# Mutating a minibinder against Heterodera gland protein G7E05

Our target is the putative gland protein G7E05, from Heterodera.

Target sequence: MYKFLFFPHFCILIKAISGLHCWNSNMILLSEMPEKGSVTVHQCPSGHQCVTANCWLGVGNYIVQKCVPDQPGARNYCKDFNNICQMGFFGMPIHCSSCKGDLCNEARN

Starting binder sequence: WSIEKIIILIEKFYNFLKNYMKKFVKDDDDDDVGSKKENGKLSKKKQKLFEDFLDDIDRLLKKNDGNFTPSVMKELLQYQAEFIDKLLA

Predicted complex (target, then binder):
């Protein structure tokens, strides 16, 4: 009985100490060179959340996963990313969204 | 896909960044007045990052002397992605 009360309290303390973690990547994956991208884990600063973004370049994907500031920061990041995708690369924005759970920002096609 | 399409992509992105930087850089000199009223003004630090990026791209293009393999083109695109990460930070 006391073990269940102790266990949830301990998990809460661990989460508060370690903070939010996001997948971290910034990679170009060319269709003609199928290769696994490099993805790491990054502990976010306070007041941040995770983002996942994907742009189709015609020759491959431009993928970003990272910590970004909380709203409106996350919304502004997606706006800027999609603008760079469309106007900078003449690409097609596939996805950009944010989330607040640990490692919630898996890459999306 | 062809190397030509990737070169065009890089050239288009270069032109986009050049125009993007113009929106945030006033054509005036250093404003030591310190009054920061306009938000969109690009800091001297970000302007230097952009100038360094352009120099690095120019060096990579010269180093390869027109030998643009898919591996070289991926490196150039990846370098642009890394610059975007710094620009949007």
């Amino acid at each position: 009985m006391y073990k269940f009360l102790f266990f949830p309290h301990f998990c809460i303390l661990i989460k508060a100490i370690s903070g939010l973690h996001c997948w971290n990547s910034n990679m170009i994956l060319l269709s003609e060179m199928p290769e696994k991208g490099s993805v790491t884990v990054h502990q976010c600063p306070s007041g941040h959340q995770c983002v996942t973004a994907n742009c189709w370049l015609g020759v491959g994907n431009y993928i970003v996963q990272k910590c970004v500031p909380d709203q409106p920061g996350a919304r502004n990041y997606c706006k800027d990313f999609n603008n760079i995708c469309q106007m900078g690369f003449f690409g097609m924005p596939i996805h950009c969204s944010s989330c607040k759970g640990d490692l919630c920002n898996e890459a999306r096609n | 896909w062809s190397i030509e399409k990737i070169i065009i992509l890089i050239e288009k992105f270069y032109n986009f960044l050049k125009n993007y930087m113009k929106k945030f850089v006033k054509d005036d000199d250093d404003d030591d007045v310190g009054s920061k009223k306009e938000n969109g003004k690009l800091s001297k630090k970000k302007q230097k990052l952009f100038e360094d990026f352009l120099d690095d791209i120019d060096r990579l293009l010269k180093k390869n002397d027109g030998n643009f393999t898919p591996s070289v083109m991926k490196e150039l695109l990846q370098y642009q992605a890394e610059f975007i990460d710094k620009l949007l930070a």

Every structure and binding effect we discuss is a computational prediction, not a measurement.

## Round 1: Phe13Tyr and Lys74Glu

We begin with two binder mutations, Phe13Tyr and Lys74Glu, and predicted affinity is severely compromised. In the starting binder, Phe13 on helix 1 rests against the target's Gly88 and Phe89, while Lys74 on helix 3 touches target Leu30 and forms a salt bridge with Glu35.

The mutant cannot be placed reliably on the target. Its new glutamate may repel Glu35, or the tyrosine hydroxyl may suit a greasy patch poorly. The starting design remains our template, the best design so far, on which we build.

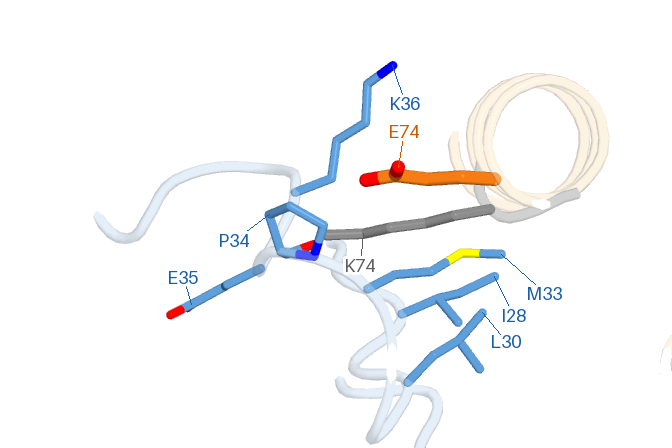
Lys74Glu near target Leu30, Met33 and Glu35, with the old side chain gray, the new one orange and target residues blue. Each close-up shows one of several predicted models, with close polar atoms joined by dashes; the text counts only contacts that most of the models share.

## Round 2: Lys74Met and Ala81Tyr

With Lys74Met and Ala81Tyr, the modelled interface is far worse than the template's. Binder Ala81 nestles against target Ile28 and Tyr62, and its backbone hydrogen-bonds to target Asn26. A tyrosine may be too large there, and methionine gives up the positive charge facing target Glu35. No dependable complex emerges, and we cannot divide the blame. We keep neither.

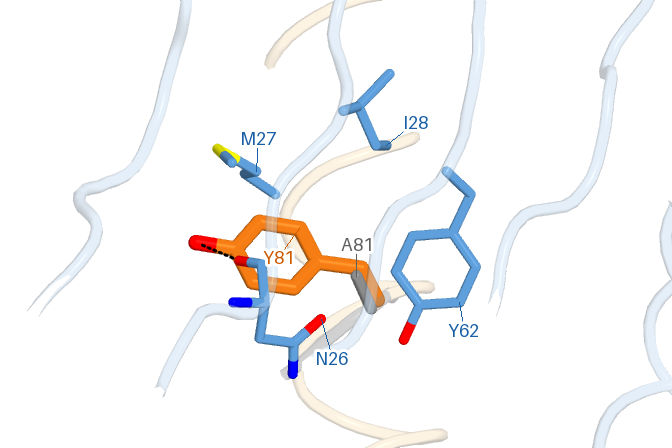
Ala81Tyr beside target Asn26, Ile28 and Tyr62.

## Round 3: Met73Ile

Next comes Met73Ile, which outperforms the template in predicted binding. Neither side chain at this helix 3 position keeps hold of the target, so direct contacts don't explain the gain. Elsewhere, binder Leu77 reaches target Phe89, while binder Leu9 and Ile84 lose it. Perhaps the branched isoleucine adjusts how the helix sits. We carry it forward.

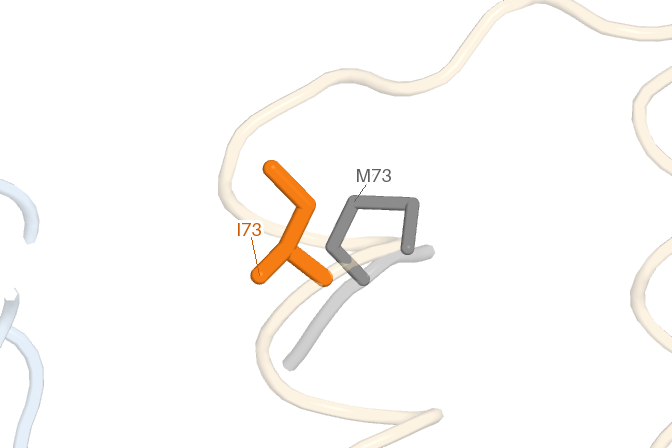
Met73Ile, with no target residue near enough to show.

## Round 4: Phe13Leu

If we apply Phe13Leu, binding is expected to go down. Leucine meets the same target residues as phenylalanine, Gly88 and Phe89, although some helix 3 contacts rearrange. Notice that keeping the same partners need not mean fitting equally well: a broad, flat ring plausibly covers this patch better. Phe13 stays.

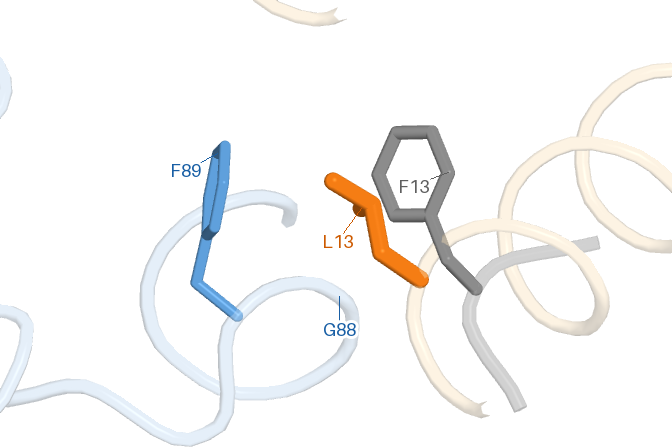
Phe13Leu against target Gly88 and Phe89.

## Round 5: Asp85Glu

With Asp85Glu in place, predicted engagement of the target is far worse. Binder Asp85, on helix 3, touches target Asn26 and makes a salt bridge with target Lys66; the mutant has no trustworthy bound arrangement. Glutamate keeps the charge and adds just one methylene group, which suggests that reach matters here. We retain aspartate.

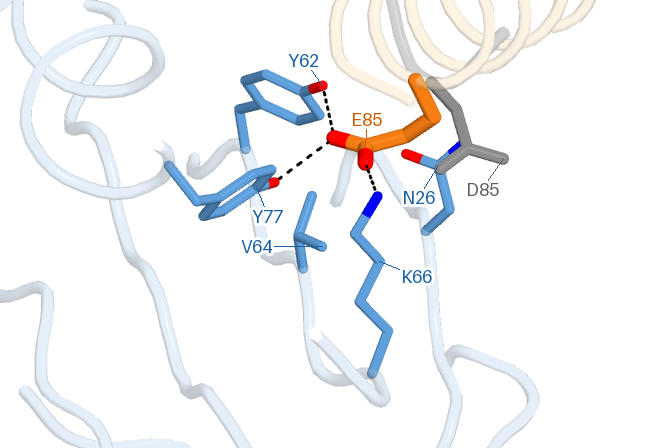
Asp85Glu near target Asn26, Tyr62 and Lys66.

## Round 6: Gln78His

For Gln78His, predicted affinity is essentially unaltered. Binder Gln78 hydrogen-bonds to the target backbone at Asn26 and Ile28, whereas histidine makes no lasting contact. Those bonds may contribute little, or new contacts may compensate, such as binder Leu9 meeting target Leu57 and Phe89. The template is unchanged.

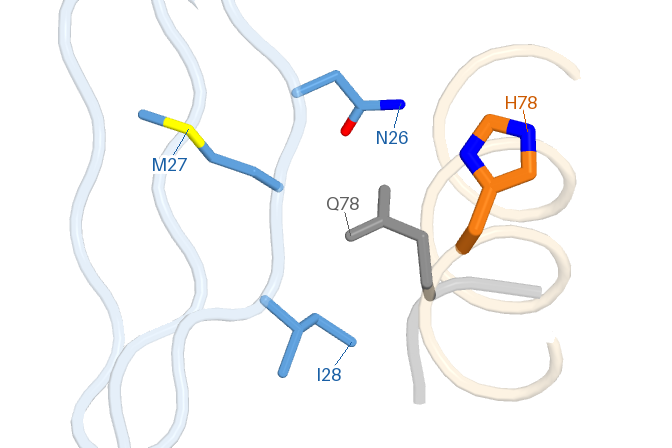
Gln78His alongside target Asn26, Met27 and Ile28.

## Round 7: Ser71Tyr

The computed interface for Ser71Tyr is worse than the template's. Binder Ser71 only grazes target Met33, in a loop, and tyrosine leans properly against it. But the binder shifts, and its Leu77, Gln78 and Asp85 give up some packing. The added contact apparently costs more along helix 3 than it earns, so we keep serine.

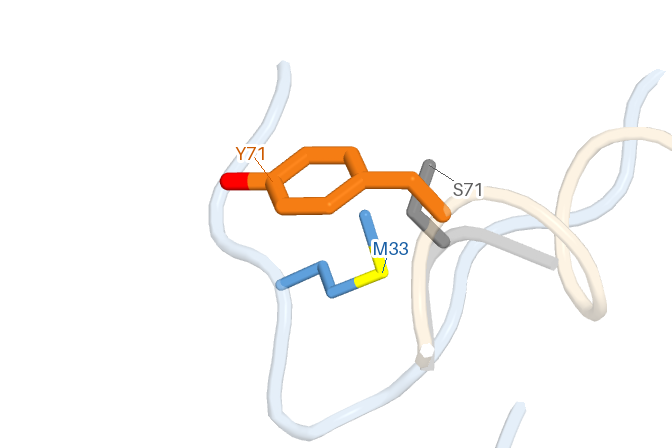
Ser71Tyr next to target Met33.

## Round 8: Phe16Ser

Now we try Phe16Ser, and in the prediction it underperforms the template. From helix 1, binder Phe16 covers a helical patch of the target made of Ile84, Met87 and Gly88. Serine loses that patch and touches target Phe90 instead. A small polar group probably leaves this hydrophobic surface exposed. We set the mutation aside.

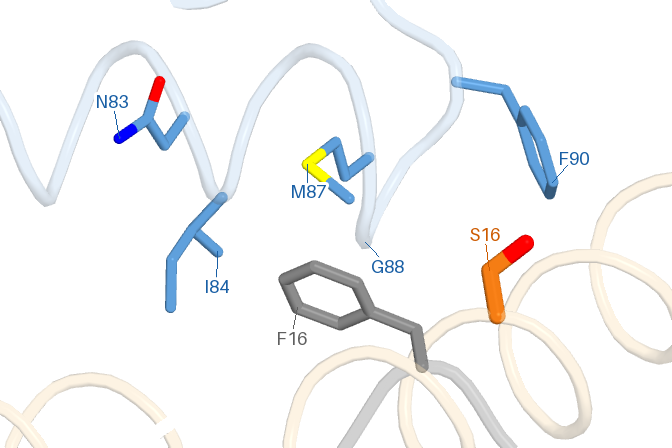
Phe16Ser near target Ile84, Met87, Gly88 and Phe90.

## Round 9: Leu77Asn and Gln78Phe

If we introduce Leu77Asn and Gln78Phe together, predicted binding drops steeply. Binder Leu77 lies among the target's Ile28, Leu57 and Phe89, oily company for a polar asparagine. Next door, phenylalanine cannot make glutamine's side-chain hydrogen bonds. Since Gln78His gives those up without penalty, we might suspect the lost leucine, but the mutant yields no convincing complex and neither mutation is tested alone. We discard both.

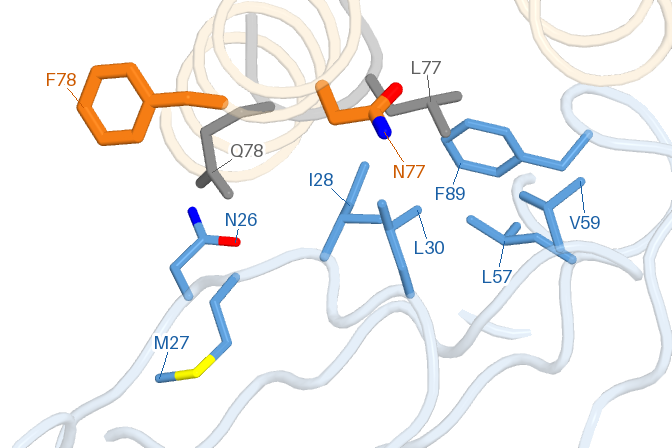
Leu77Asn and Gln78Phe near target Asn26, Ile28, Leu57 and Phe89.

## Round 10: Lys74Arg and Gln80Met

With Lys74Arg and Gln80Met in place, the binder is predicted to engage the target better than the template does. Arginine keeps lysine's contact with target Met33, but loses target Leu30 and the salt bridge to Glu35. Further along helix 3, methionine touches target Phe89, as glutamine did.

A nonpolar side chain may suit that aromatic ring better, and binder Trp1 also gains a backbone hydrogen bond to target Glu32. We cannot credit either mutation separately, and both enter the template.

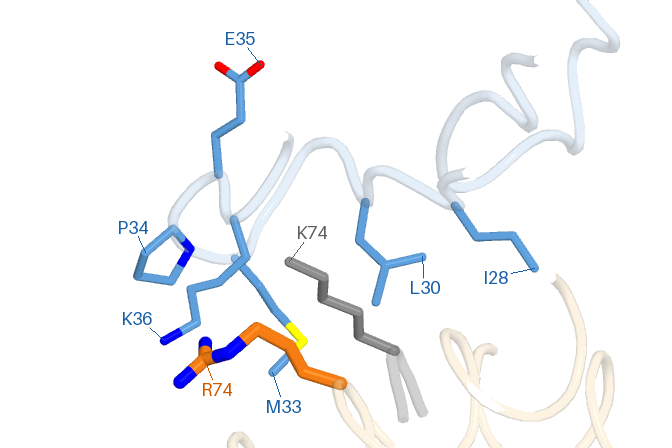
Lys74Arg near target Met33, Pro34 and Glu35.

## Round 11: Leu9Met

Leu9Met leaves the expected affinity about where it was. On helix 1, binder Leu9 touches target Leu57 and Phe89; methionine keeps Phe89 and exchanges Leu57 for Val59. This looks like an even trade between hydrophobic partners, and we stay with leucine.

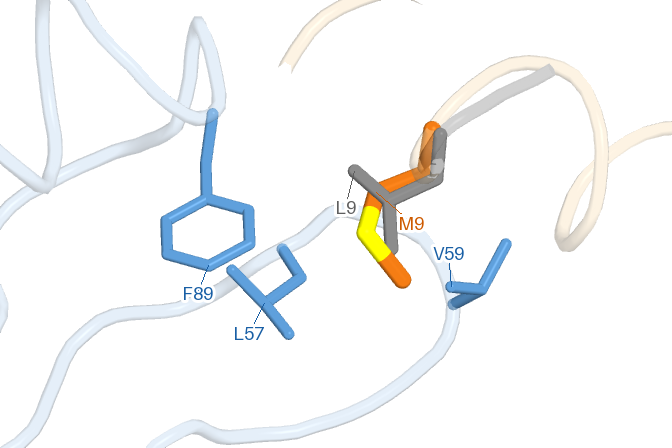
Leu9Met among target Leu57, Val59 and Phe89.

## Round 12: Lys12Gln

The modelled interface for Lys12Gln is roughly equal to the template's. Both side chains reach from helix 1 to lie against Phe90 in a target loop. That contact probably uses the carbon stretch they share and has little need of charge. We keep lysine.

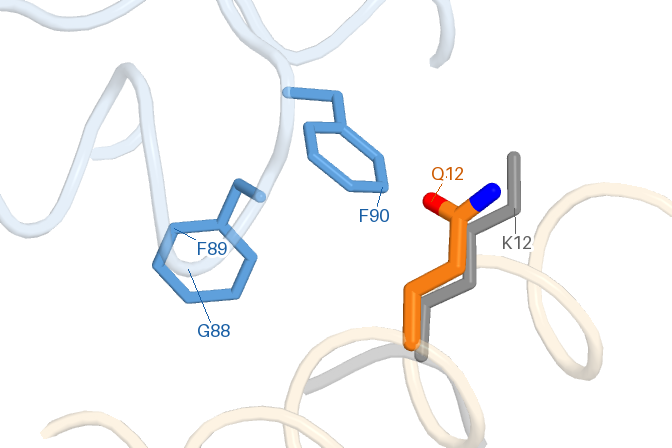
Lys12Gln beside target Gly88, Phe89 and Phe90.

## Round 13: Phe16Trp

We turn to Phe16Trp, which is predicted to outperform the template. Tryptophan covers the same target Ile84, Met87 and Gly88 as phenylalanine. Nearby, binder Phe13 exchanges its packing against Gly88 for a hydrogen bond between their backbones. Recall that serine at position 16 does worse: together, the results suggest that this patch rewards a broad aromatic surface. Trp16 joins the template.

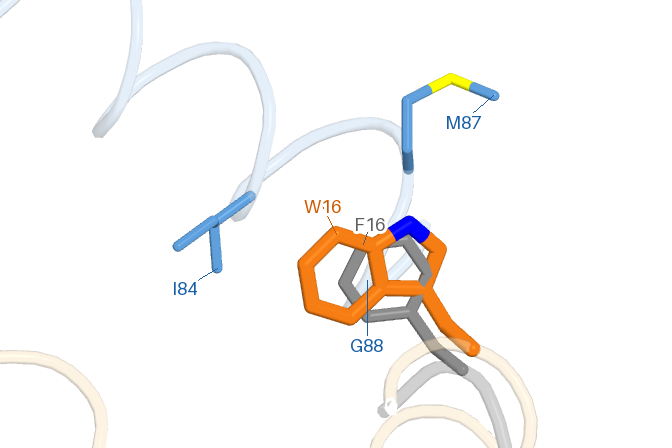
Phe16Trp against target Ile84, Met87 and Gly88.

## Round 14: Trp1Tyr and Ile6Arg

If we make Trp1Tyr and Ile6Arg, computed binding goes down. Trp1, at the binder's tip, rests on target Glu32 and Met33 and makes a backbone hydrogen bond to Glu32; tyrosine holds on to neither. On helix 1, arginine preserves isoleucine's contact with target Leu30 and adds a salt bridge to Glu32. That bridge may fail to repay the lost tryptophan contacts, though either mutation could be responsible. Neither is kept.

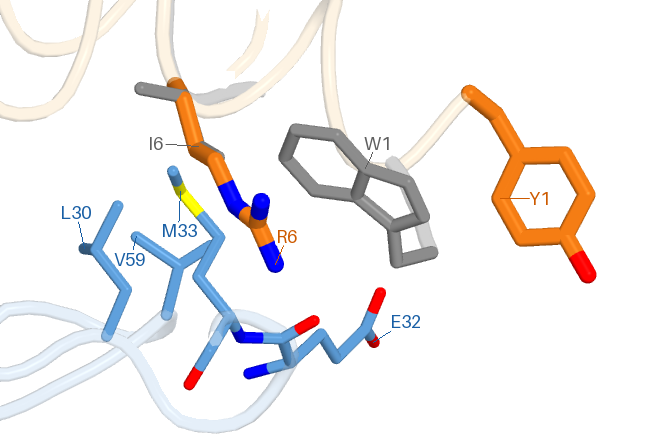
Trp1Tyr and Ile6Arg near target Leu30, Glu32 and Met33.

## Round 15: Leu88Trp

With Leu88Trp in place, modelled engagement is much poorer than the template's. Binder Leu88, near the end of helix 3, fits against target Tyr77, Asp80 and Ile84. Tryptophan keeps the latter two and gains a hydrogen bond to Asp80, but loses Tyr77. Its rigid rings may fit badly here, although the contacts hardly explain so large a drop. Leucine stays.

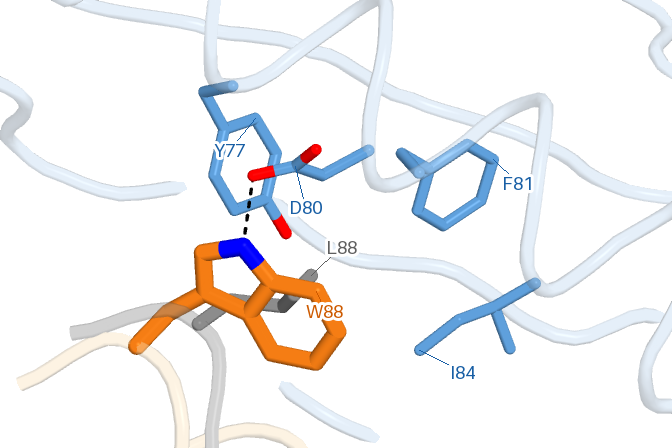
Leu88Trp beside target Tyr77, Asp80 and Ile84.

## Round 16: Lys5Arg

For Lys5Arg, predicted affinity is about the same. Either side chain extends from helix 1 to touch target Val59. Both are long and positively charged, and a valine presumably gains nothing from arginine's extra hydrogen-bonding groups. The template stands.

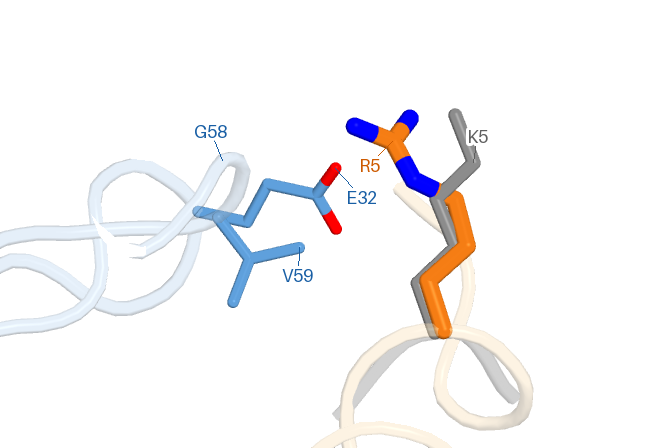
Lys5Arg near target Glu32, Gly58 and Val59.

## The best design and what the target wants

Our best design is the template from round 13, carrying Phe16Trp, Met73Ile, Lys74Arg and Gln80Met. It is predicted to bind far better than the starting design, and its interface is modelled with confidence.

Final binder sequence: WSIEKIIILIEKFYNWLKNYMKKFVKDDDDDDVGSKKENGKLSKKKQKLFEDFLDDIDRLLKKNDGNFTPSVIRELLQYMAEFIDKLLA

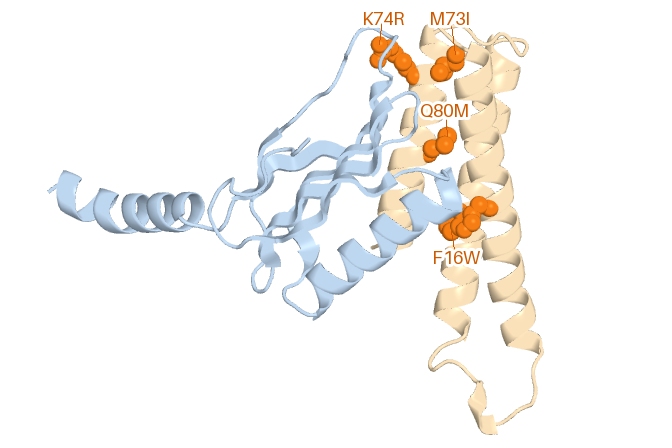
The whole final complex, with the target pale blue, the binder pale orange and side chains that differ from the start as orange spheres.

So what should we take away? On binder helix 1, the predictions favor aromatic rings: phenylalanine at 13 against target Phe89, and tryptophan at 16 over target Ile84, Met87 and Gly88. Binder positions 5, 9 and 12 tolerate the similarly sized replacements tried.

On helix 3, they favor aspartate at 85 facing target Lys66, leucine at 88 beside target Tyr77, and isoleucine at 73, which seems to act indirectly. Paired mutations give less certain support to a positive side chain at binder position 74, hydrophobic ones at 77 and 80, a small one at 81, and tryptophan at the binder's tip.

The predictions discourage shrinking binder residues 13 and 16, lengthening the acid at 85, or putting bulky rings at 71 and 88. Above all, they favor hydrophobic side chains sized to each patch, since a new hydrogen bond or salt bridge is no guarantee of a better fit.